Engineer: The target is the PEGA domain-containing protein from Myroides: MAQLIVRRKKAVVDRNRNYSVFLDGDKIALIPNGEELTFNINAGKHIISAKVDWNSSNAIVFEVQENDIIHFTLSTANPFSAIYYTLVKPNKYLKFKLHSITK

The starting antibody Fv, numbered sequentially along each chain, is: VH: QVQLVQSGAEVKKPGASVKVSCKASGYTFTDHDMNWVRQATGQGLEWMGWMEPEDDYAGYAQKFQGRVTMTRNTSISTAYMELSSLRSEDTAVYYCARELEVGGFYSPFALDVWGQGTTVTVSS VL: QSVLTQPPSVSAAPGQKVTISCSGSSSINELNEFYWYQQLPGTAPKLLIYSNDERPSGIPDRFSGSKSGTSATLGITGLQTGDEADYYCGTEDYSRLEGGVFGGGTKLTVL

Here is the predicted structure of the unmutated complex.
Amino acid sequence: MAQLIVRRKKAVVDRNRNYSVFLDGDKIALIPNGEELTFNINAGKHIISAKVDWNSSNAIVFEVQENDIIHFTLSTANPFSAIYYTLVKPNKYLKFKLHSITK
Amino acid sequence: QVQLVQSGAEVKKPGASVKVSCKASGYTFTDHDMNWVRQATGQGLEWMGWMEPEDDYAGYAQKFQGRVTMTRNTSISTAYMELSSLRSEDTAVYYCARELEVGGFYSPFALDVWGQGTTVTVSS
Amino acid sequence: QSVLTQPPSVSAAPGQKVTISCSGSSSINELNEFYWYQQLPGTAPKLLIYSNDERPSGIPDRFSGSKSGTSATLGITGLQTGDEADYYCGTEDYSRLEGGVFGGGTKLTVL
């Protein structure tokens, strides 16, 4: 088993809303603003993404070995641009960024 | 207008540490994550890590974990990178670079503004 | 062992078109996004292309980017002598614990 950590960066945008986190096509969690969640996952390849309404993140394919800990930061658009991304680029409204992979 | 101004060149001996500063101006310092990238003479670019100025939260490339610390002082809009246990292969130009904010969207490898670089020479 | 492989050099005459390739290793997949940087001699790198094909403000449209599968291409038309520089592609690499990786660079000579 390996561990997946997802930290949702604290933001004013959507502060009272949860984001849906998807792993391998399955919704695994709702993540509140500023929270960090940890999951046990199998070693091997996985795909992670996030959604809120019709807005979403990049999809990341990653690979972990047994006992790896992979840590992503999930962030969102700022208040000045949230409308732009909702209407023009909904798949870039949220962003996953790799923080670390450790043992 | 938007600028990153780095501290001056450093000459260090093996085993020492170096701390490079990067002063931001012309934008809200806490709105853009800061990255550090180095380049040895005649070599390519090497990403070292990133730091969130608002939360003082950093992520490091595996190669540098345990030797690098990235920090900031928000009151003077300045980021810092400290590299310890220096070796001759750490001789390089060290750059700070901020992430592009495209409509408030963070992009960790779209580095739109770079500092001028700080040459660090490690020799006996 | 480069995650991203670029030709070491390319050349073309002023006014012509050139392309610079960037090939991903097996750790790169079709969901990766590619970035391009120009480094003029003695200067810091400058962002030309982000998210495969987008230009930051101030980059002329004679610079273009594209992606096919796990490979990226930088295109430069209307070559000028001021375009002589090193060009680097970049992407994320989540399978090698790197976070961010750059190609080895391509030296463009304008003859």
């Amino acid at each position: 088993m390996a561990q997946l950590i997802v930290r949702r960066k604290k933001a004013v945008v959507d502060r009272n809303r949860n984001y849906s986190v998807f792993l391998d096509g399955d919704k695994i969690a709702l993540i509140p603003n500023g929270e960090e969640l940890t999951f046990n996952i199998n070693a091997g390849k996985h795909i992670i993404s996030a959604k809120v309404d019709w807005n979403s993140s990049n999809a990341i394919v990653f690979e972990v070995q047994e006992n790896d800990i992979i840590h992503f930061t999930l962030s969102t658009a700022n208040p000045f641009s949230a409308i732009y991304y909702t209407l023009v680029k909904p798949n870039k409204y949220l962003k996953f960024k790799l923080h670390s992979i450790t043992k | 207008q938007v600028q990153l101004v780095q501290s001056g060149a450093e000459v260090k001996k093996p085993g020492a540490s170096v701390k490079v500063s990067c002063k931001a101006s012309g934008y809200t310092f806490t709105d853009h994550d800061m990255n550090w990238v180095r380049q040895a003479t005649g070599q390519g670019l090497e990403w070292m890590g990133w730091m969130e100025p608002e939360d003082d939260y950093a992520g490091y490339a595996q190669k540098f974990q345990g030797r690098v610390t990235m920090t900031r002082n928000t009151s003077i809009s300045t980021a810092y990178m400290e590299l310890s246990s220096l070796r001759s292969e750490d001789t390089a130009v060290y750059y700070c670079a901020r992430e592009l904010e495209v409509g408030g969207f963070y992009s960790p490898f779209a580095l739109d503004v770079w500092g001028q670089g700080t040459t660090v020479t490690v020799s006996s | 062992q480069s995650v991203l492989t670029q030709p070491p050099s390319v050349s073309a005459a002023p006014g012509q078109k050139v392309t610079i390739s960037c090939s991903g290793s097996s750790s790169i997949n079709e969901l990766n996004e590619f970035y391009w940087y120009q480094q003029l001699p003695g200067t810091a790198p400058k962002l030309l292309i982000y998210s495969n094909d987008e230009r930051p403000s101030g980059i002329p449209d004679r610079f273009s980017g594209s992606k096919s599968g796990t490979s990226a291409t930088l295109g430069i038309t209307g070559l000028q002598t001021g375009d002589e520089a090193d060009y680097y592609c970049g992407t994320e690499d989540y399978s090698r614990l790197e976070g961010g990786v750059f190609g080895g660079g391509t030296k463009l000579t304008v003859l």

Analyst: Every structure and effect on binding here comes from computation, not experiment.

Engineer: With H: and L: marking the antibody's heavy and light chains, the first step changes H:glycine 103 to glutamate, H:phenylalanine 105 to glutamate, L:aspartate 53 to serine and L:leucine 97 to glycine. Can this variant out-bind the start?

Analyst: H:Phe105 rests against target Tyr85, Lys92 and Lys95, while the others make little or no contact. The prediction is a tie, so the start stays. H:Glu105 forms a salt bridge with target Lys89, but L:Glu54 loses its own, possibly an even trade.

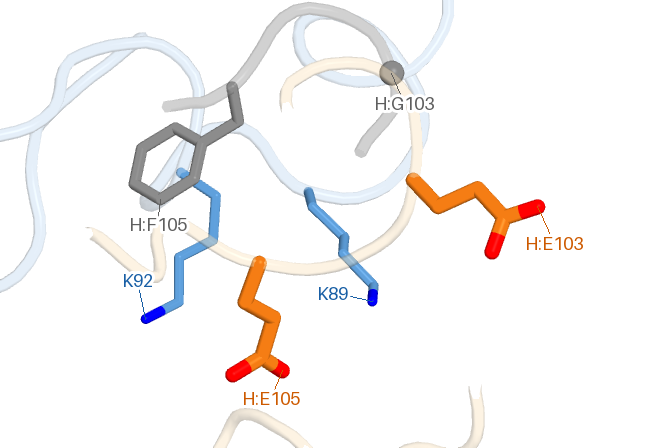
H:phenylalanine 105 to glutamate and H:glycine 103 to glutamate near target Lys89 and Lys92, with old side chains gray, new ones orange and target residues blue. In every panel, a dashed line is a polar contact in that particular model; the discussion ignores those that don't recur across predictions.

Engineer: Say whether binding rises with H:tryptophan 50 to aspartate, H:aspartate 55 to tryptophan, H:tyrosine 57 to glutamate and H:phenylalanine 105 to isoleucine.

Analyst: Besides H:Phe105's packing, this involves H:Trp50 against target Lys97 and His99, H:Asp55 paired with Arg7, and H:Tyr57 touching Arg7, His71 and His99. Predicted binding falls sharply, and no reliable arrangement emerges. Replacing two packed rings with acids may remove essential contact surface.

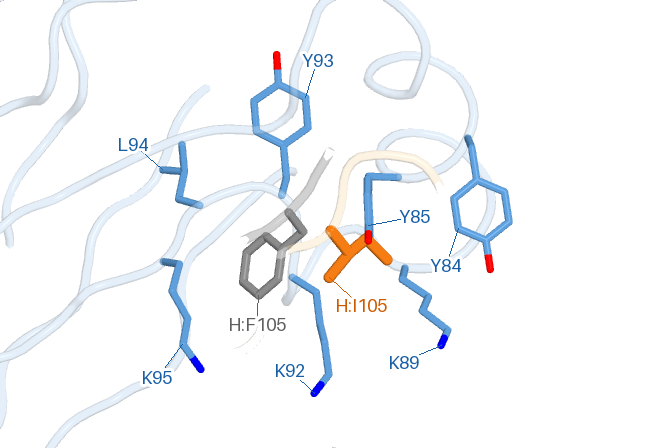
H:phenylalanine 105 to isoleucine, overlaid on the earlier pose near target Tyr85, Lys92 and Lys95.

Engineer: Suppose we introduce H:glutamate 101 to aspartate, H:phenylalanine 105 to serine, H:proline 108 to isoleucine and L:serine 95 to leucine. What happens?

Analyst: H:Glu101 hydrogen-bonds to target Asn78, H:Phe105 packs as before, H:Pro108 meets Lys97, and L:Ser95 grazes Glu63. Binding is expected to improve, making this the best design so far. L:Leu95 now covers target Lys45, Val61 and Phe62. H:Ile108 keeps Lys97, H:Ser105 keeps Lys95, and H:Asp101 touches only lightly. Extra hydrophobic burial by the leucine is a plausible reason, though no mutation is isolated.

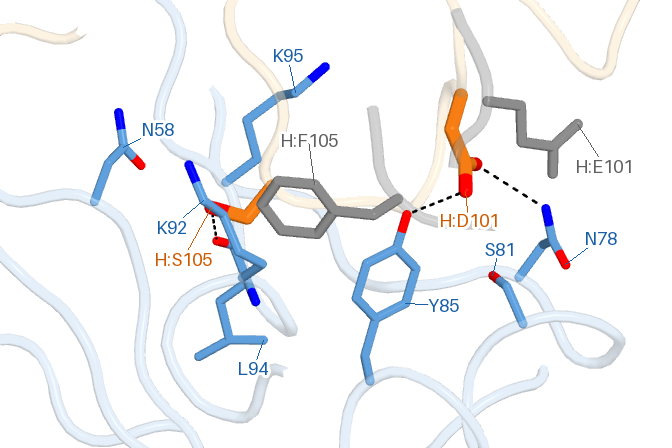
H:phenylalanine 105 to serine and H:glutamate 101 to aspartate near target Asn78, Tyr85 and Lys95.

Engineer: Carrying those four forward, can we gain from H:tryptophan 50 to leucine, H:glycine 59 to histidine, H:glycine 104 to glutamine and H:isoleucine 108 to tryptophan?

Analyst: H:Trp50 and H:Ile108 both press on target Lys97, the tryptophan also bonding to Leu98's backbone, while the glycines skim the surface. The variant is predicted to fall far short, with no dependable pose. Reshaping both residues around Lys97 may spoil the fit.

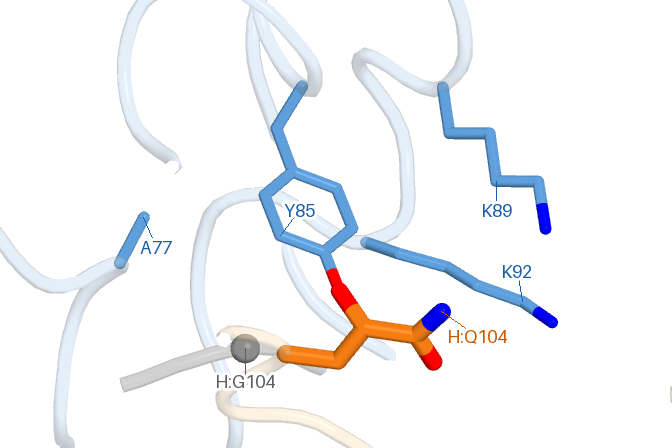
H:glycine 104 to glutamine near target Ala77, Tyr85 and Lys92.

Engineer: Say whether H:aspartate 33 to glutamate, H:aspartate 101 to tyrosine and H:tyrosine 106 to leucine raise binding.

Analyst: H:Asp33 pairs with target Lys97, H:Asp101 brushes Asn78, and H:Tyr106 packs and hydrogen-bonds with Tyr85. The mutations lower predicted binding. H:Glu33 keeps the salt bridge, H:Tyr101 bonds to target Asn78 and Tyr85, and H:Leu106 lies against Lys92 and Lys95. Losing the tyrosine pairing may cost something, but the contacts don't clearly explain the drop.

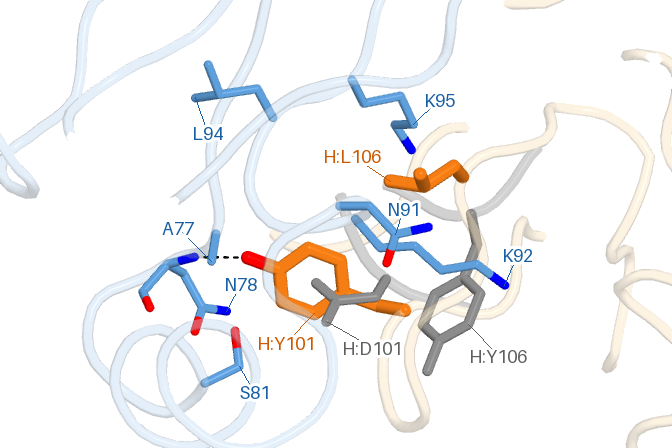
H:tyrosine 106 to leucine and H:aspartate 101 to tyrosine near target Asn78, Lys92 and Lys95.

Engineer: What would follow from H:isoleucine 108 to proline, L:tyrosine 94 to glutamate and L:leucine 95 to threonine?

Analyst: H:Ile108 meets target Lys97. In CDR-L3, L:Tyr94 covers target Ile60, Phe62 and Leu98, with L:Leu95 alongside. Computed binding weakens greatly, leaving the new contacts uncertain. A charged glutamate probably suits that hydrophobic patch poorly, since burying it means stripping away water.

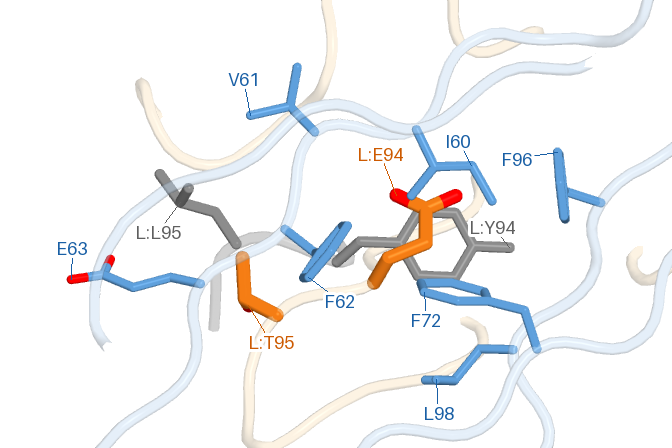
L:tyrosine 94 to glutamate and L:leucine 95 to threonine near target Ile60, Phe62 and Leu98.

Engineer: Can H:aspartate 101 to glutamate, H:serine 105 to phenylalanine, L:leucine 31 to phenylalanine and L:leucine 95 to serine beat the best design so far?

Analyst: H:Asp101 grazes target Asn78, H:Ser105 meets Lys95, L:Leu31 meets Ala59, and L:Leu95 covers Val61 and Phe62. No, the variant falls short in the prediction. L:Phe31 spreads over target Ile47, Ala59 and Val61, and H:Phe105 keeps Lys95, but H:Glu101 and L:Ser95 hardly engage. The new ring apparently cannot offset the three reversions.

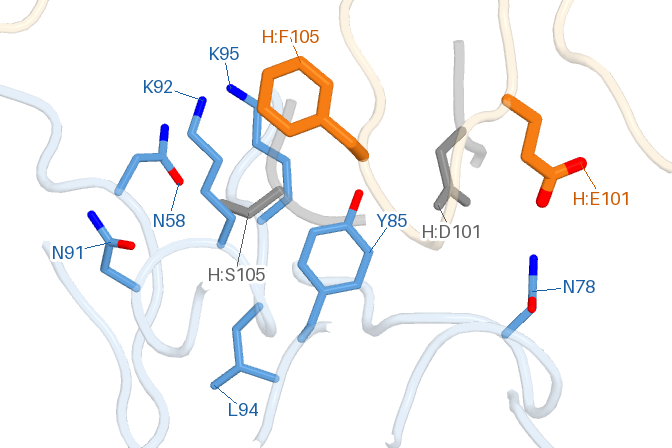
H:serine 105 to phenylalanine and H:aspartate 101 to glutamate near target Asn78, Tyr85 and Lys95.

Engineer: Say whether binding improves with H:aspartate 55 to glutamate, H:tyrosine 57 to glutamate, H:glutamate 99 to tyrosine and H:glycine 103 to glutamine.

Analyst: H:Asp55 and H:Tyr57 hold target Arg7, H:Glu99 bridges Lys95 and Lys97, and H:Gly103 skims Ala77. Modelled binding drops steeply, without a trustworthy structure. Losing both the ring and the acid between two lysines is a likely cause.

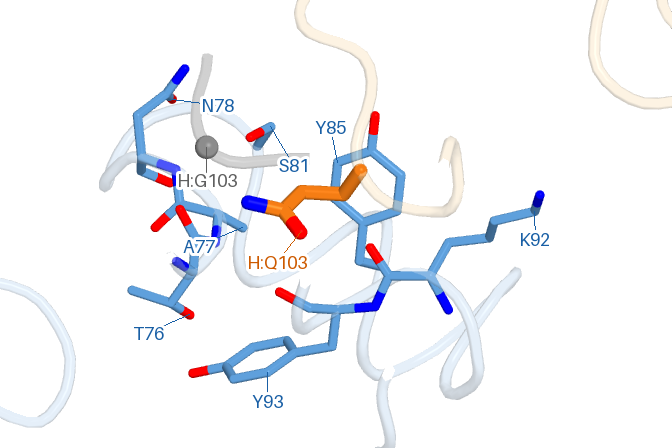
H:glycine 103 to glutamine, overlaid on the earlier pose near target Thr76, Ala77 and Asn78.

Engineer: Suppose we make H:tyrosine 57 to asparagine, H:serine 105 to glutamine and L:leucine 95 to glutamine. What then?

Analyst: H:Tyr57 contacts target Arg7, His71 and His99, H:Ser105 meets Lys95, and L:Leu95 sits on the hydrophobic patch. Binding is expected to weaken severely, and the placement is unresolved. Polar amides probably cannot replace the packing of the ring and the leucine.

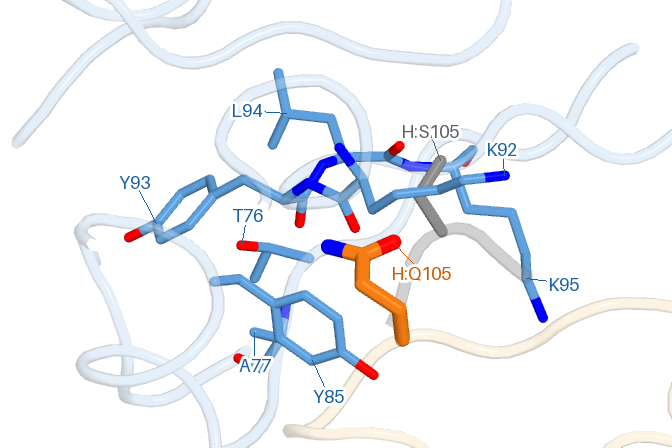
H:serine 105 to glutamine, overlaid on the earlier pose near target Tyr85, Lys92 and Lys95.

Engineer: Can a variant with H:serine 105 to phenylalanine, L:tyrosine 94 to glutamate and L:leucine 95 to serine do better?

Analyst: H:Ser105 touches target Lys95, and the light-chain pair covers Ile60, Val61 and Phe62. No, predicted binding is far weaker, with no clear pose. Both reversions appear in the seventh step's milder loss, which casts suspicion on L:Glu94 without isolating it.

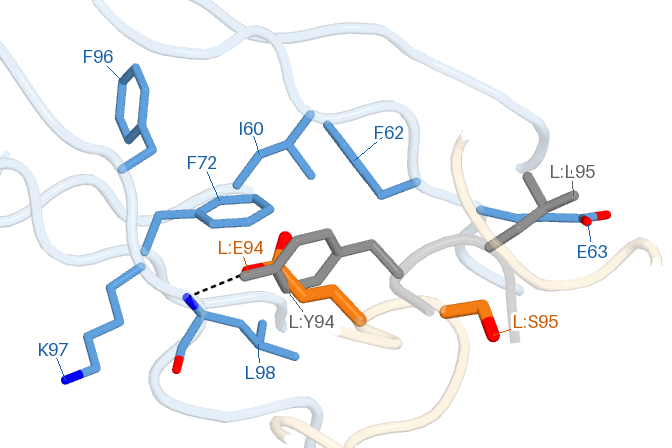
L:tyrosine 94 to glutamate and L:leucine 95 to serine near target Ile60, Phe62 and Leu98.

Engineer: Say whether H:valine 102 to proline, H:serine 105 to aspartate, H:isoleucine 108 to proline and L:leucine 95 to serine raise binding.

Analyst: H:Val102 grazes target Thr76, while the others lean on Lys95, Lys97 and the hydrophobic patch, respectively. Computed binding goes down. H:Pro108 has no steady partner, and the other new residues make only glancing contact, so lost packing probably explains it.

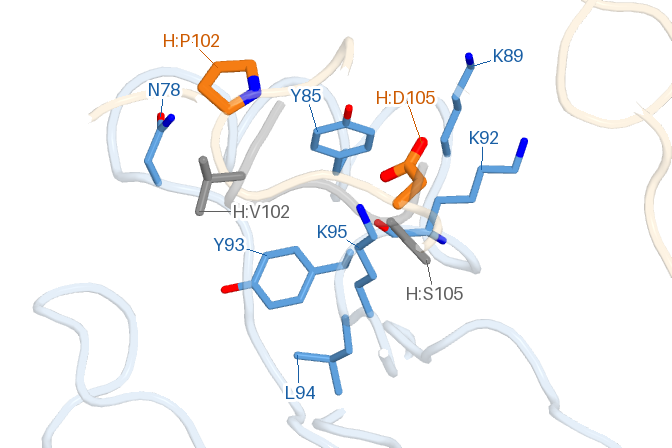
H:serine 105 to aspartate and H:valine 102 to proline near target Asn78, Tyr85 and Lys89.

Engineer: What if we introduce H:aspartate 55 to glycine, H:glycine 59 to phenylalanine, H:glutamate 99 to glutamine and H:serine 105 to glycine?

Analyst: H:Asp55 pairs with target Arg7 and H:Glu99 with Lys95 and Lys97, while H:Gly59 brushes His99 and H:Ser105 meets Lys95. Binding is predicted to weaken. H:Phe59 reaches target Leu98 and H:Gly105 bonds to Lys92's backbone, but both acids' salt bridges vanish, as does H:Trp50's hydrogen bond. Neutralizing H:Glu99 may leave the lysines less well compensated.

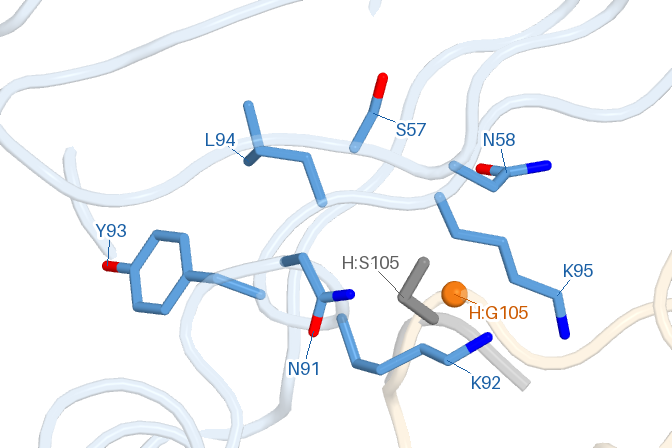
H:serine 105 to glycine near target Asn58, Lys92 and Lys95.

Engineer: Can H:glutamate 54 to asparagine, H:glycine 59 to serine and L:glutamate 33 to leucine outdo the best design so far?

Analyst: H:Glu54 and H:Gly59 lightly touch target Lys9 and His99, respectively, and L:Glu33 pairs with Lys92. No, modelled binding falls short. H:Ser59 gains a bond to target His99's backbone, but H:Ala58 loses its bond to that residue, and H:Asn54 and L:Leu33 lack stable partners. The lost charges may matter, even though L:Glu54 picks up Lys92.

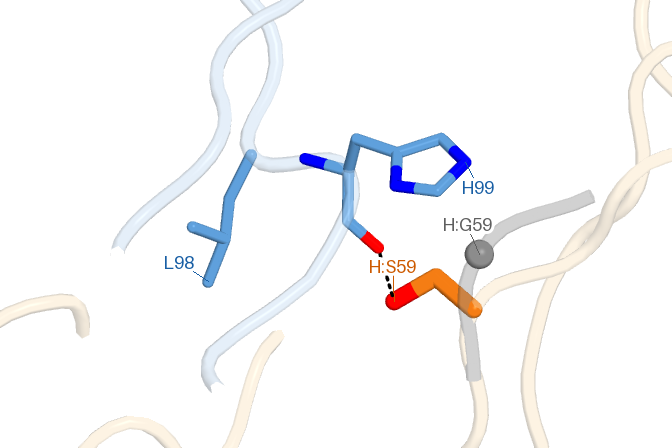
H:glycine 59 to serine near target Leu98 and His99.

Engineer: Say whether binding rises with H:aspartate 33 to glutamine, L:glutamate 33 to tyrosine and L:leucine 95 to phenylalanine.

Analyst: The acids pair with target Lys97 and Lys92, respectively, and L:Leu95 covers Val61 and Phe62. Predicted binding drops a long way, and the new contacts cannot be assigned. Removing two salt bridges is a plausible cause, so the phenylalanine cannot be judged alone.

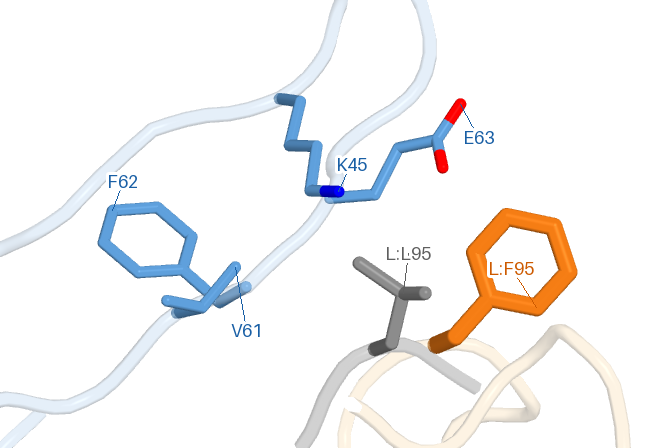
L:leucine 95 to phenylalanine near target Lys45, Val61 and Phe62.

Engineer: Suppose the mutations are H:serine 105 to aspartate, H:isoleucine 108 to asparagine, L:tyrosine 94 to serine and L:leucine 95 to threonine. How does binding respond?

Analyst: The heavy-chain pair rests on target Lys95 and Lys97, the light-chain pair on the hydrophobic patch. Binding is expected to weaken. The antibody shifts, with H:Asp105 pairing with target Lys89, H:Asn108 and L:Ser94 bonding to target backbone, and L:Thr95 meeting Phe62 and Glu63. These polar gains seem not to repay the lost hydrophobic burial.

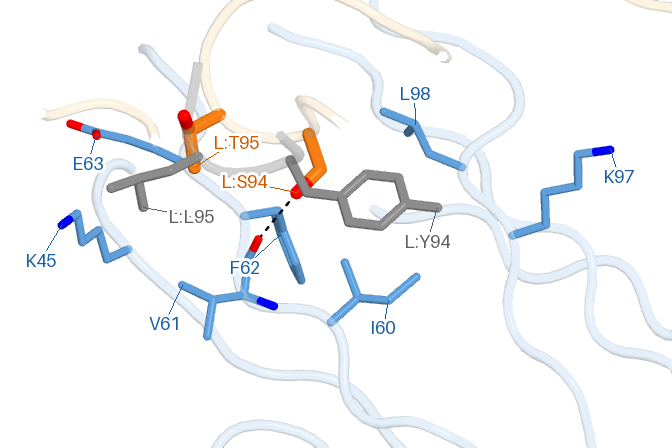
L:tyrosine 94 to serine and L:leucine 95 to threonine near target Val61, Phe62 and Glu63.

Engineer: Can a variant with H:aspartate 55 to glutamine, H:alanine 58 to threonine and L:leucine 31 to isoleucine out-bind the best design so far?

Analyst: H:Asp55 pairs with target Arg7, H:Ala58's backbone bonds to His99, and L:Leu31 meets Ala59. Yes, it is predicted to, and all three carry forward. H:Gln55 lies along target Lys9 and bonds to Lys10's backbone, while H:Glu52 leaves Arg7 to join H:Glu54 in salt bridges with Lys9. H:Thr58 keeps the backbone bond, and L:Ile31 adds target Val61. Either the regrouping around Lys9 or the added packing could be responsible.

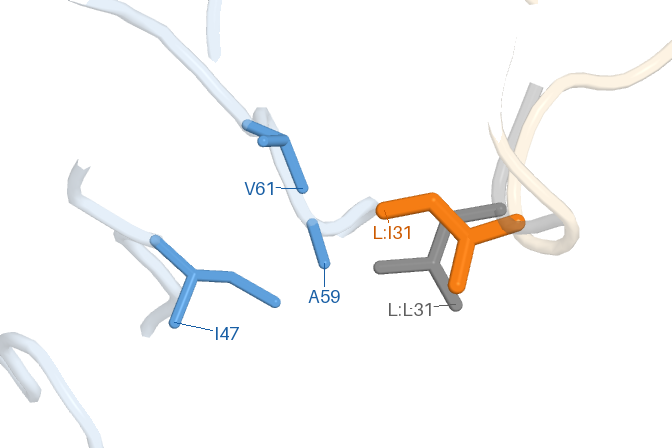
L:leucine 31 to isoleucine near target Ile47, Ala59 and Val61.

Engineer: From there, say whether H:tyrosine 57 to glutamate, H:serine 105 to glutamine and L:tyrosine 94 to lysine raise binding.

Analyst: H:Tyr57 now rests on target Arg7 and Thr73, H:Ser105 bonds to the backbones of Asn58, Asn91, Lys92 and Leu94, and L:Tyr94 covers the hydrophobic patch. Computed binding is much lower, with no credible pose. Charges probably substitute poorly for both rings, and glutamine may not fit the serine's niche.

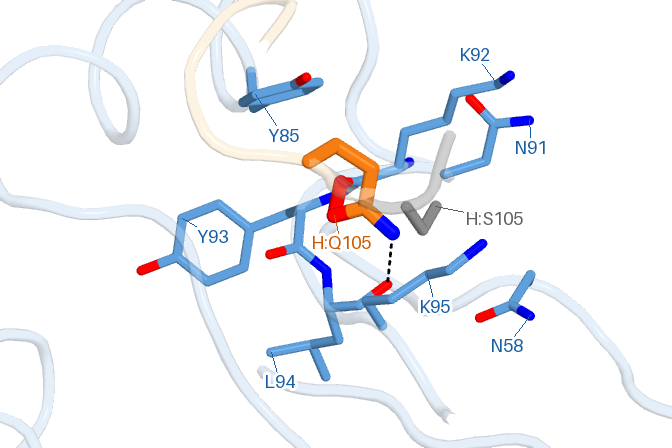
H:serine 105 to glutamine near target Asn58, Asn91, Lys92 and Leu94.

Engineer: Which design is best overall?

Analyst: The one combining the third and sixteenth steps. It is predicted to bind far better than the start, with moderate confidence in its interface: VH: QVQLVQSGAEVKKPGASVKVSCKASGYTFTDHDMNWVRQATGQGLEWMGWMEPEQDYTGYAQKFQGRVTMTRNTSISTAYMELSSLRSEDTAVYYCARELDVGGSYSIFALDVWGQGTTVTVSS VL: QSVLTQPPSVSAAPGQKVTISCSGSSSINEINEFYWYQQLPGTAPKLLIYSNDERPSGIPDRFSGSKSGTSATLGITGLQTGDEADYYCGTEDYLRLEGGVFGGGTKLTVL

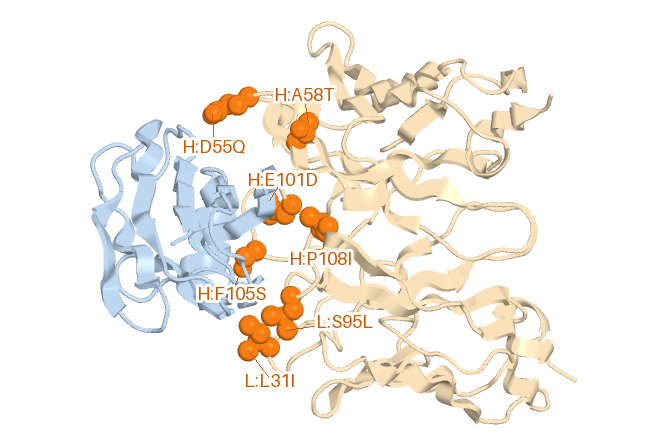
The whole final complex, with the target pale blue, the binder pale orange and side chains that differ from the start as orange spheres.

Engineer: What does this target want from a binder?

Analyst: The predictions favor acids facing its lysines: H:Asp33 and H:Glu99 at Lys97, the latter also at Lys95, L:Glu33 at Lys92, and H:Glu52 and H:Glu54 at Lys9, where neutral H:Gln55 also fits. They favor aromatic or branched hydrophobic side chains, namely L:Tyr94, L:Leu95 and L:Ile31, over the patch formed by target Ala59 to Phe62 and Leu98. They also favor H:Trp50 and H:Ile108 against target Lys97, H:Tyr57 against Arg7, and a small hydrogen-bonding serine at H:105.

They disfavor trading those rings for charged or small polar residues, neutralizing the lysine-facing acids, and giving up hydrophobic packing for extra hydrogen bonds. Because the mutations come in groups, each single-position preference remains an inference.